# Designing a nanobody against a plasmid stabilization system protein

The target is a plasmid stabilization system protein from Pirellulales.

Target sequence: MAKVVWSEEALDWMQLIDSYLGEVSPQAAVRTLEGILQQVEMLGDHPRIGGRLPKWDPREVRSKLYGKYQIIYEVDADDGVRVLAVIHGAMDIRRMRF

Starting nanobody, numbered sequentially along the chain: QVQLQESGGGLVQAGGSLRLSCAASGSISSLKRGGWYRQAPGKEREFVAAILGGILTKYADSVKGRFTISRDNAKNTVYLQMNSLKPEDTAVYYCAVSEEYGSDNLYWGQGTQVTVSS

Backbone model:
């Protein structure tokens, strides 16, 4: 069984997405958040489907796109997934720390 | 076929606390979305709280800071901890769940009465 955990920062990102989209359409916000949750559950089954981000080597940090969002996550030695952030695709992930 | 049973309602004085439970039974695969709604007499049913994926919580502005939604995935149960209750919280509280992300297909409970006296 794949293990998936969420960092506090990643949950804060999800709350920000909810607040931003919810001001325009609460229904669109729920749909987007659930789409991201579904992608993260798929990462638990297929941890390496996202592209590797070498900046954090030797930590295995990867990125998976969902719409305009990037799911930034780490794969541990037991193929467990830790979600580090969920960012808008226009942001420069090279400036971020995890 | 999923059936939901709410419990934990009752009469409480203002400032008090109650904990609602919503247990899902039957042929259920998972609880992707769990939520609570309420309906006061003469008013439309309104959103109270939701938990998505067992981890992401949303609240109506009127209950933020006072109510906490949670889920026990092993028991297929969603909880609503209600603190600092006000007479305005008086309503029938309904549990709603979805087995699938992105689905409009919700299962609804029969409701539990919460009455907050001043």
């Amino acid at each position: 069984m794949a293990k998936v955990v969420w960092s506090e920062e990643a949950l804060d990102w999800m709350q920000l997405i909810d607040s931003y989209l919810g001001e325009v359409s609460p229904q669109a916000a729920v749909r987007t958040l659930e789409g991201i949750l579904q992608q993260v559950e798929m990462l638990g089954d297929h941890p390496r489907i996202g592209g590797r981000l070498p900046k954090w080597d030797p930590r295995e940090v990867r990125s998976k796109l969902y719409g305009k969002y990037q799911i930034i996550y780490e794969v541990d030695a037991d193929d467990g997934v830790r979600v580090l952030a969920v960012i808008h695709g226009a942001m420069d992930i090279r400036r971020m720390r995890f | 076929q999923v059936q939901l049973q709410e419990s934990g309602g009752g009469l409480v004085q203002a400032g008090g606390s109650l904990r609602l439970s919503c247990a899902a039974s039957g042929s259920i695969s998972s609880l992707k979305r769990g939520g609570w709604y309420r309906q006061a007499p003469g008013k439309e049913r309104e959103f109270v709280a939701a938990i998505l994926g067992g981890i992401l919580t949303k609240y109506a502005d009127s209950v933020k800071g006072r109510f906490t939604i949670s889920r026990d995935n092993a028991k297929n149960t969603v909880y609503l901890q209600m603190n600092s209750l006000k007479p305005e919280d008086t309503a029938v509280y309904y549990c709603a769940v979805s087995e699938e992300y992105g689905s409009d297909n919700l299962y609804w409970g029969q409701g539990t009465q919460v009455t907050v006296s001043s």

Nothing here has been tested in a laboratory: all structures and all effects on binding are computed.

## 1. What does asparagine in place of the binder's Gly102 do?

Prediction: The candidate ranks far worse than its parent, the starting design. Gly102, in the CDR3 loop, makes a backbone hydrogen bond to target Glu34, but with asparagine the model finds no convincing placement for the nanobody. Glycine's small size and flexibility probably let the loop lie close to the target helix.

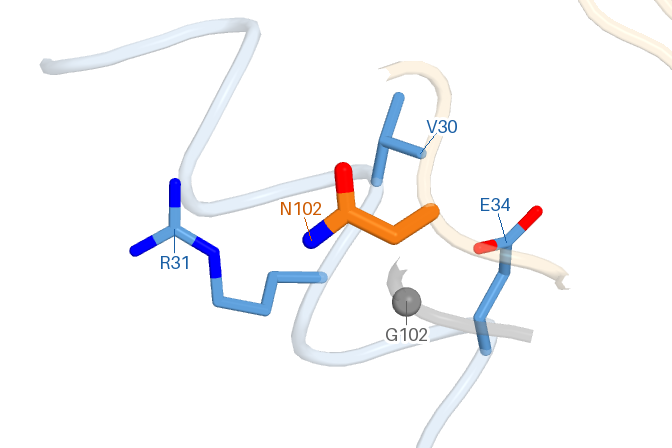
Asparagine in place of Gly102, overlaid on the parent's pose near target Val30, Arg31 and Glu34, with the old residue gray, the new one orange and the target's residues blue. These views use one predicted model apiece and draw its polar contacts as dashes; the text follows the consensus of the predictions, so the two can differ.

## 2. How does serine in place of the binder's Ile55 fare?

Prediction: By the model, binding becomes far less likely. Ile55 in CDR2 rests against target Trp6, on a strand, and Leu11, on a helix. The serine candidate has no reliable pose, which suggests that a small polar side chain cannot cover this hydrophobic patch.

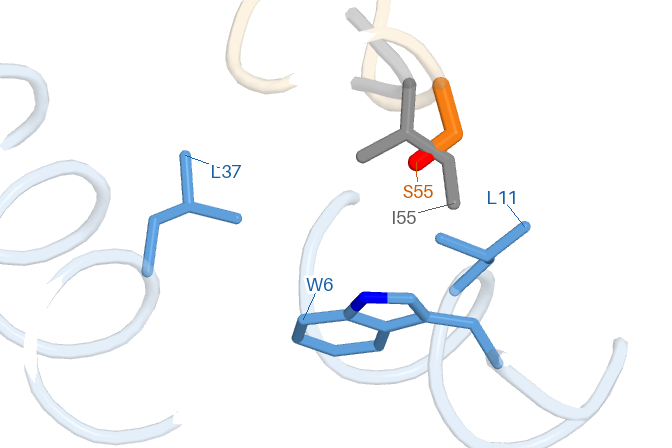
Serine in place of Ile55, with target Trp6, Leu11 and Leu37.

## 3. What follows from serine in place of the binder's Lys58?

Prediction: This candidate ranks better and becomes the parent. Lys58 in CDR2 lies against target Asp18 and Val30 and forms a salt bridge with Asp18, whereas serine makes just a hydrogen bond to Asp18.

The surrounding contacts shift too. The binder's framework residue Phe47 now meets target Pro26 and Val30, and binder Leu52 also reaches Val30. Meanwhile, binder Ile55 loses target Leu11, and binder Leu56 loses target Gln15 and Leu33. The shorter side chain may let the nanobody settle into a fit worth more than the salt bridge.

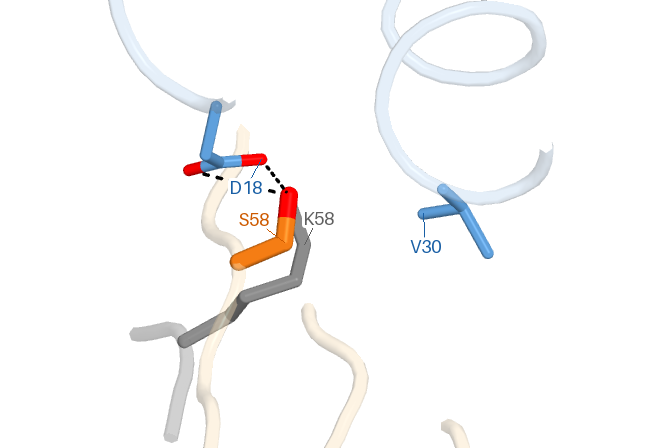
Serine in place of Lys58, with target Asp18 and Val30.

## 4. With Ser58 present, what does asparagine in place of the binder's Gly102 do?

Prediction: It ranks worse than the new parent. The model does place the nanobody this time, but glycine's backbone hydrogen bond to target Glu34 gives way to a glancing contact. The loss in both backgrounds supports the idea that this spot has little room for a side chain.

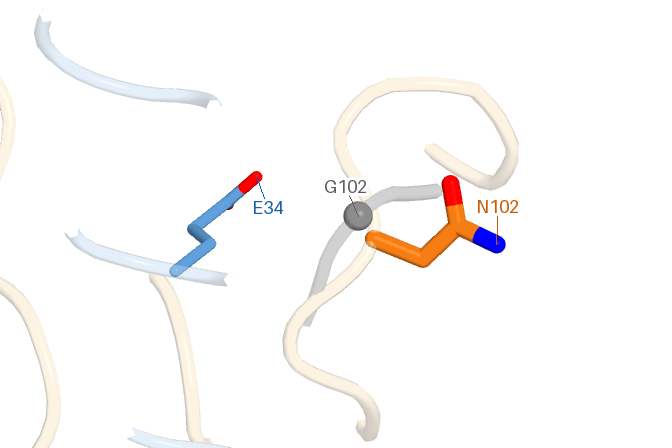
Asparagine in place of Gly102, with target Glu34.

## 5. What comes of asparagine in place of the binder's Glu100?

Prediction: The model rates this candidate far less likely to bind. Glu100 in CDR3 has no lasting contact with the target, yet the neutral, shorter asparagine leaves the complex without a dependable pose. The contacts do not explain this, though glutamate might help shape the loop that presents Tyr101 and Gly102.

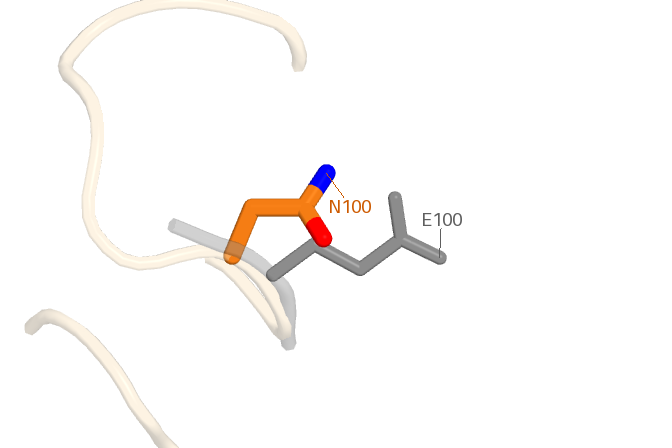
Asparagine in place of Glu100, overlaid on the parent's pose, with no target residue near enough to draw.

## 6. How does leucine in place of the binder's Asp104 compare with the parent?

Prediction: It ranks worse. Neither side chain at this CDR3 position touches the target consistently, so the contacts offer no explanation. Leucine adds hydrophobic surface without finding a partner, and aspartate's charge or its influence on the loop may be missed.

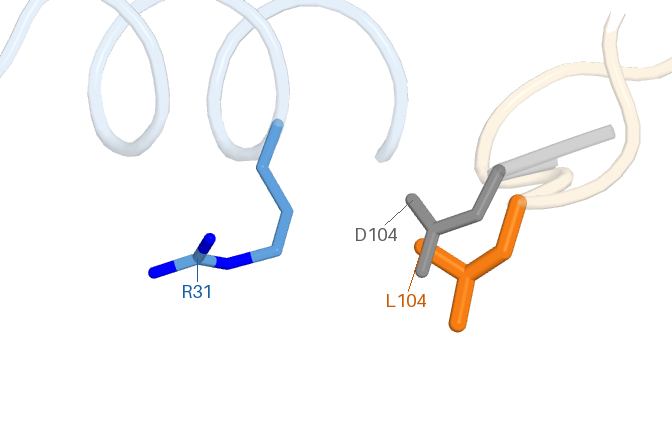
Leucine in place of Asp104, with target Arg31.

## 7. What happens with aspartate in place of the binder's Arg33?

Prediction: The candidate ranks far worse. Arg33 in CDR1 forms a salt bridge with target Glu34, and with aspartate no trustworthy pose emerges. The likely cause is that a long positive side chain gives way to a short negative one, which cannot pair with the glutamate and may repel it.

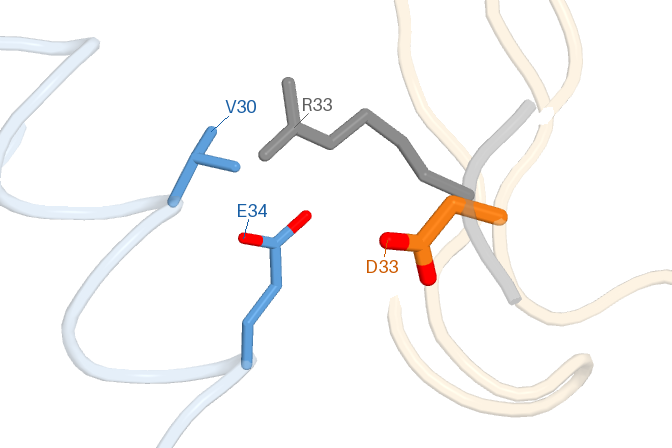
Aspartate in place of Arg33, with target Val30 and Glu34.

## 8. What is the effect of phenylalanine in place of the binder's Ser103?

Prediction: Binding is less likely, according to the model. Ser103 in CDR3 makes no steady contact with the target, and phenylalanine only brushes target Glu34. The ring seems to bring bulk to a charged surface without finding a hydrophobic place to rest.

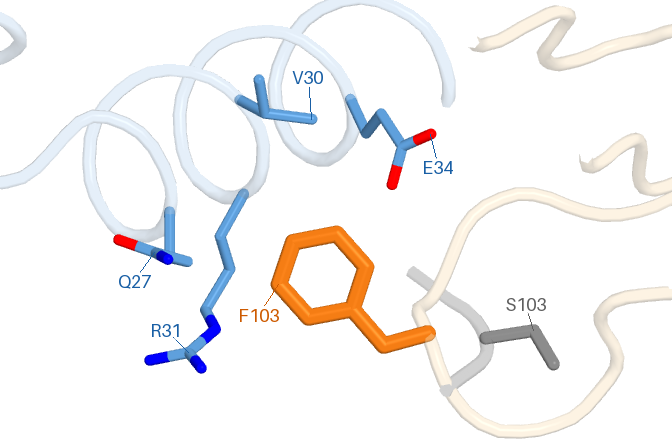
Phenylalanine in place of Ser103, with target Gln27, Val30, Arg31 and Glu34.

## 9. How does arginine in place of the binder's Tyr101 fare?

Prediction: This replacement ranks far worse. Tyr101 in CDR3 lies along a target helix, against Glu34, Leu37, Gln38 and Glu41. Arginine might seem suited to those glutamates, but the model cannot dock the candidate with any confidence. The broad, rigid ring probably provides a fit that a flexible positive side chain cannot reproduce.

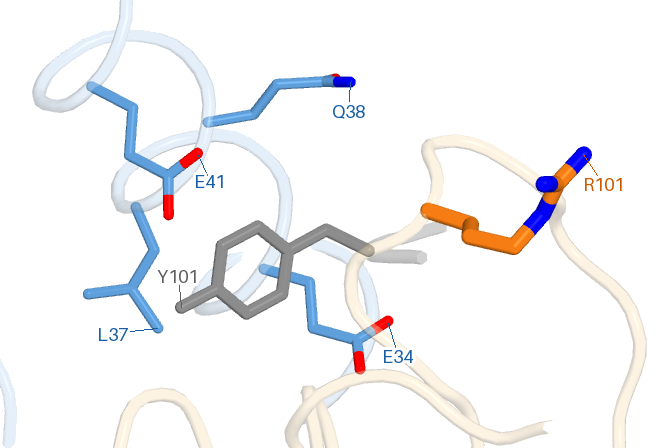
Arginine in place of Tyr101, overlaid on the parent's pose near target Glu34, Leu37, Gln38 and Glu41.

## 10. What does lysine in place of the binder's Arg33 do?

Prediction: The candidate is less likely to bind, by the model. Lysine keeps the salt bridge to target Glu34 and also presses against that residue, while binder Leu52 gains target Leu37. These contacts do not account for the decline. Since lysine costs less than aspartate, positive charge appears to matter, and arginine's flat guanidinium group may offer better hydrogen-bonding geometry as well.

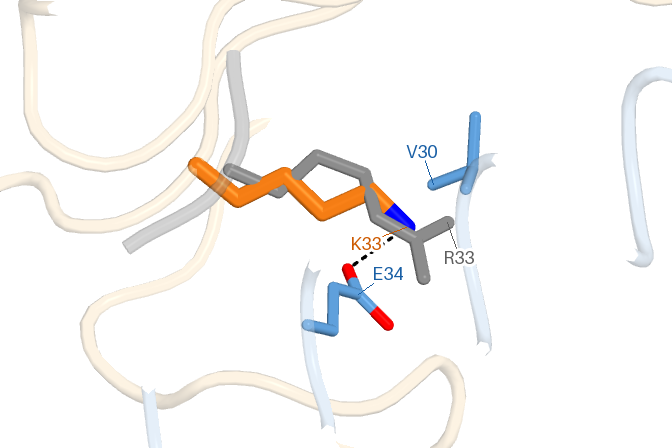
Lysine in place of Arg33, with target Val30 and Glu34.

## 11. What follows from phenylalanine in place of the binder's Leu52?

Prediction: The result ranks worse than the parent. Leu52 in CDR2 sits against target Val30, Leu33 and Glu34, and phenylalanine keeps these while adding Leu37. Elsewhere, binder Lys32 gains packing against target Glu41, binder Ile55 regains target Leu11, and binder Leu56 regains target Gln15, but binder Tyr101 loses target Gln38. The larger ring may nudge the interface out of its preferred fit, although the contacts alone leave the cause unclear.

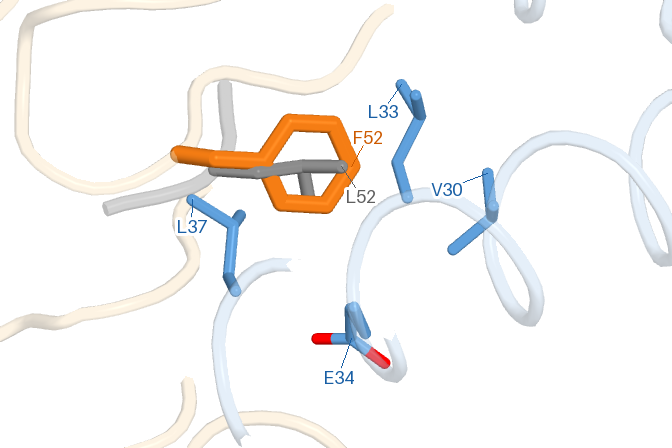
Phenylalanine in place of Leu52, with target Val30, Leu33, Glu34 and Leu37.

## 12. What comes of leucine in place of the binder's Ile55?

Prediction: The candidate ranks about level with the parent, which is kept. Leucine leans on target Trp6 just as isoleucine does, and binder Leu52 picks up target Leu37. Set beside the serine result, this suggests that position 55 needs hydrophobic bulk but is tolerant of where the side chain branches.

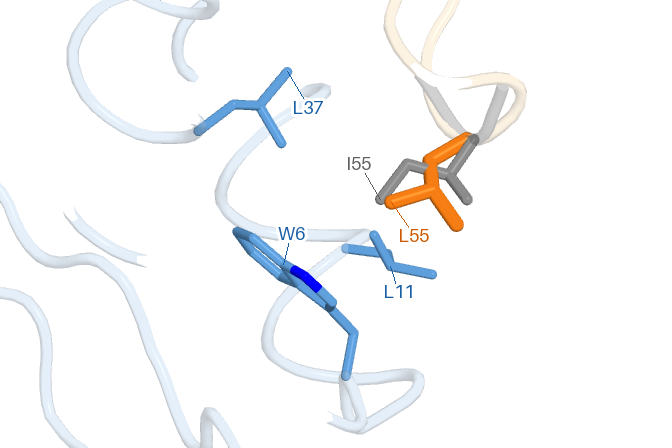
Leucine in place of Ile55, with target Trp6, Leu11 and Leu37.

## 13. What happens with serine in place of the binder's Leu56?

Prediction: By the model, this candidate is less likely to bind. Leu56 in CDR2 nestles against target Met14 and Leu37, whereas serine only grazes Met14, Leu33 and Leu37. Binder Ile55 gains target Leu37, apparently too little to compensate. Serine is probably too short and polar to fill this hydrophobic space.

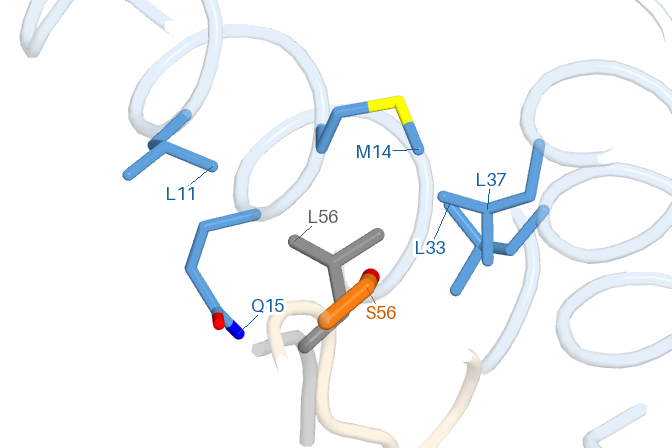
Serine in place of Leu56, with target Leu11, Met14, Gln15, Leu33 and Leu37.

## 14. What is the effect of serine in place of the binder's Asp104?

Prediction: It ranks far worse. Although Asp104 has no persistent target contact to lose, the serine candidate yields no credible pose. With both a hydrophobic and a small polar replacement doing poorly, the carboxylate itself may matter, perhaps by organizing CDR3. The contacts cannot confirm this.

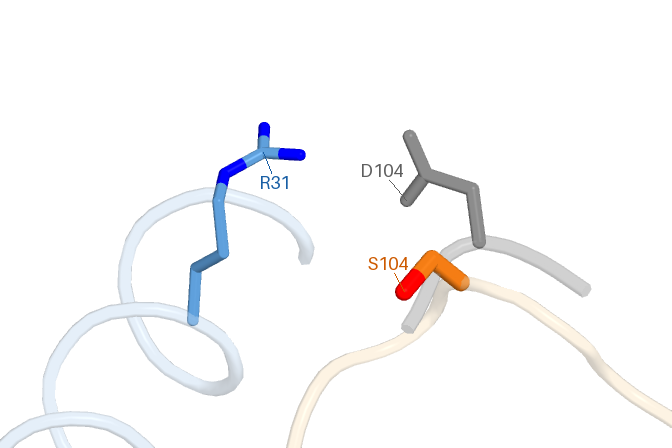
Serine in place of Asp104, overlaid on the parent's pose near target Arg31.

## 15. How does glutamate in place of the binder's Ser58 compare with the parent?

Prediction: The model makes binding far less likely. Serine's hydrogen bond to target Asp18 is lost, and glutamate brings a negative charge close to that aspartate while lying against target Pro26 and Val30. Binder Phe47 loses target Val30, and binder Leu56 trades target Leu37 for Leu33. Repulsion is a plausible cause, and since lysine also ranks below serine, a long side chain may be a burden here whatever its charge.

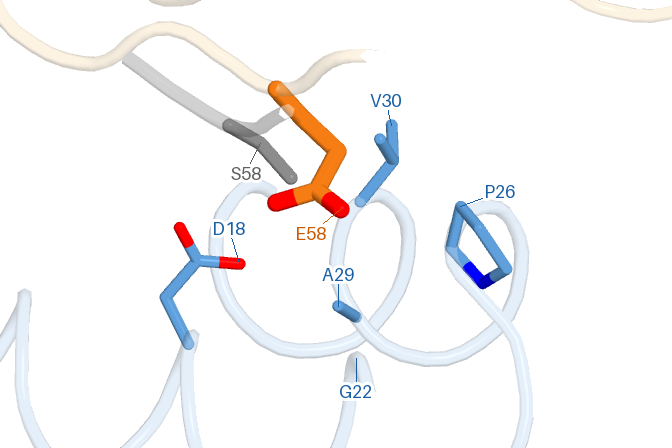
Glutamate in place of Ser58, with target Asp18, Gly22, Pro26, Ala29 and Val30.

## 16. What does valine in place of the binder's Gly34 do?

Prediction: The candidate ranks better and is carried forward. Neither glycine nor valine at this CDR1 position has a steady contact with the target, though binder Ile55 now reaches target Leu37. That contact also appears in the poorer Ser56 candidate, so it is not a sufficient explanation. Valine may act indirectly, filling space within the nanobody or stiffening the backbone beside Arg33.

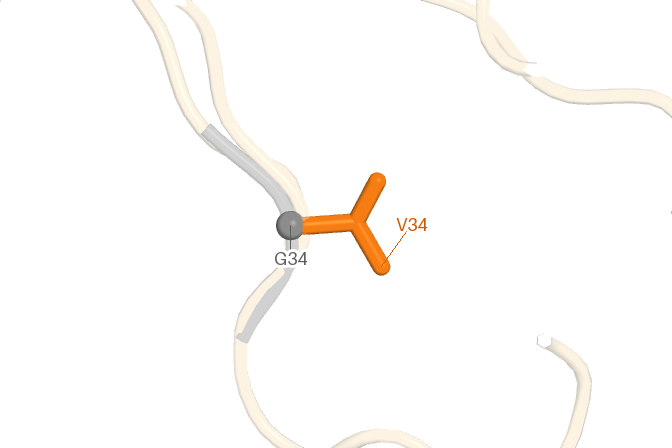
Valine in place of Gly34, with no target residue near enough to draw.

## Which design comes out on top?

The best design combines serine in place of Lys58 with valine in place of Gly34. It ranks far better than the starting nanobody, and the model is confident of its interface.

Final sequence: QVQLQESGGGLVQAGGSLRLSCAASGSISSLKRVGWYRQAPGKEREFVAAILGGILTSYADSVKGRFTISRDNAKNTVYLQMNSLKPEDTAVYYCAVSEEYGSDNLYWGQGTQVTVSS

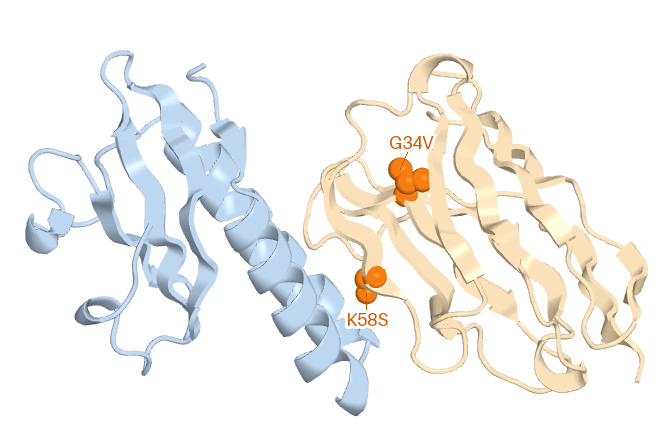
The whole final complex, with the target pale blue, the binder pale orange and the side chains that differ from the start as orange spheres.

## What does this target want from a binder?

The predictions favor hydrophobic side chains from CDR2 on the target's nonpolar surface: leucine at 52 against Val30 and Leu33, isoleucine or leucine at 55 against Trp6, and leucine at 56 against Met14 and Leu37. At binder position 58 they favor a small, neutral hydrogen-bonding partner for target Asp18, with binder Phe47 resting on target Pro26 and Val30.

Around target Glu34, they favor the binder's Arg33 for its salt bridge, Gly102 for its backbone hydrogen bond and Tyr101 for its packing along the helix. Binder Lys32 pairs with target Glu41, and the backbone of binder Thr57 bonds to target Gln15, though neither position is varied here. Among binder residues without steady target contacts, the model prefers valine at 34 and keeping Glu100 and Asp104.

The predictions argue against acidic side chains facing target Asp18 or Glu34, serine at binder positions 55 or 56, arginine at 101, and added bulk at 52, 102 or 103.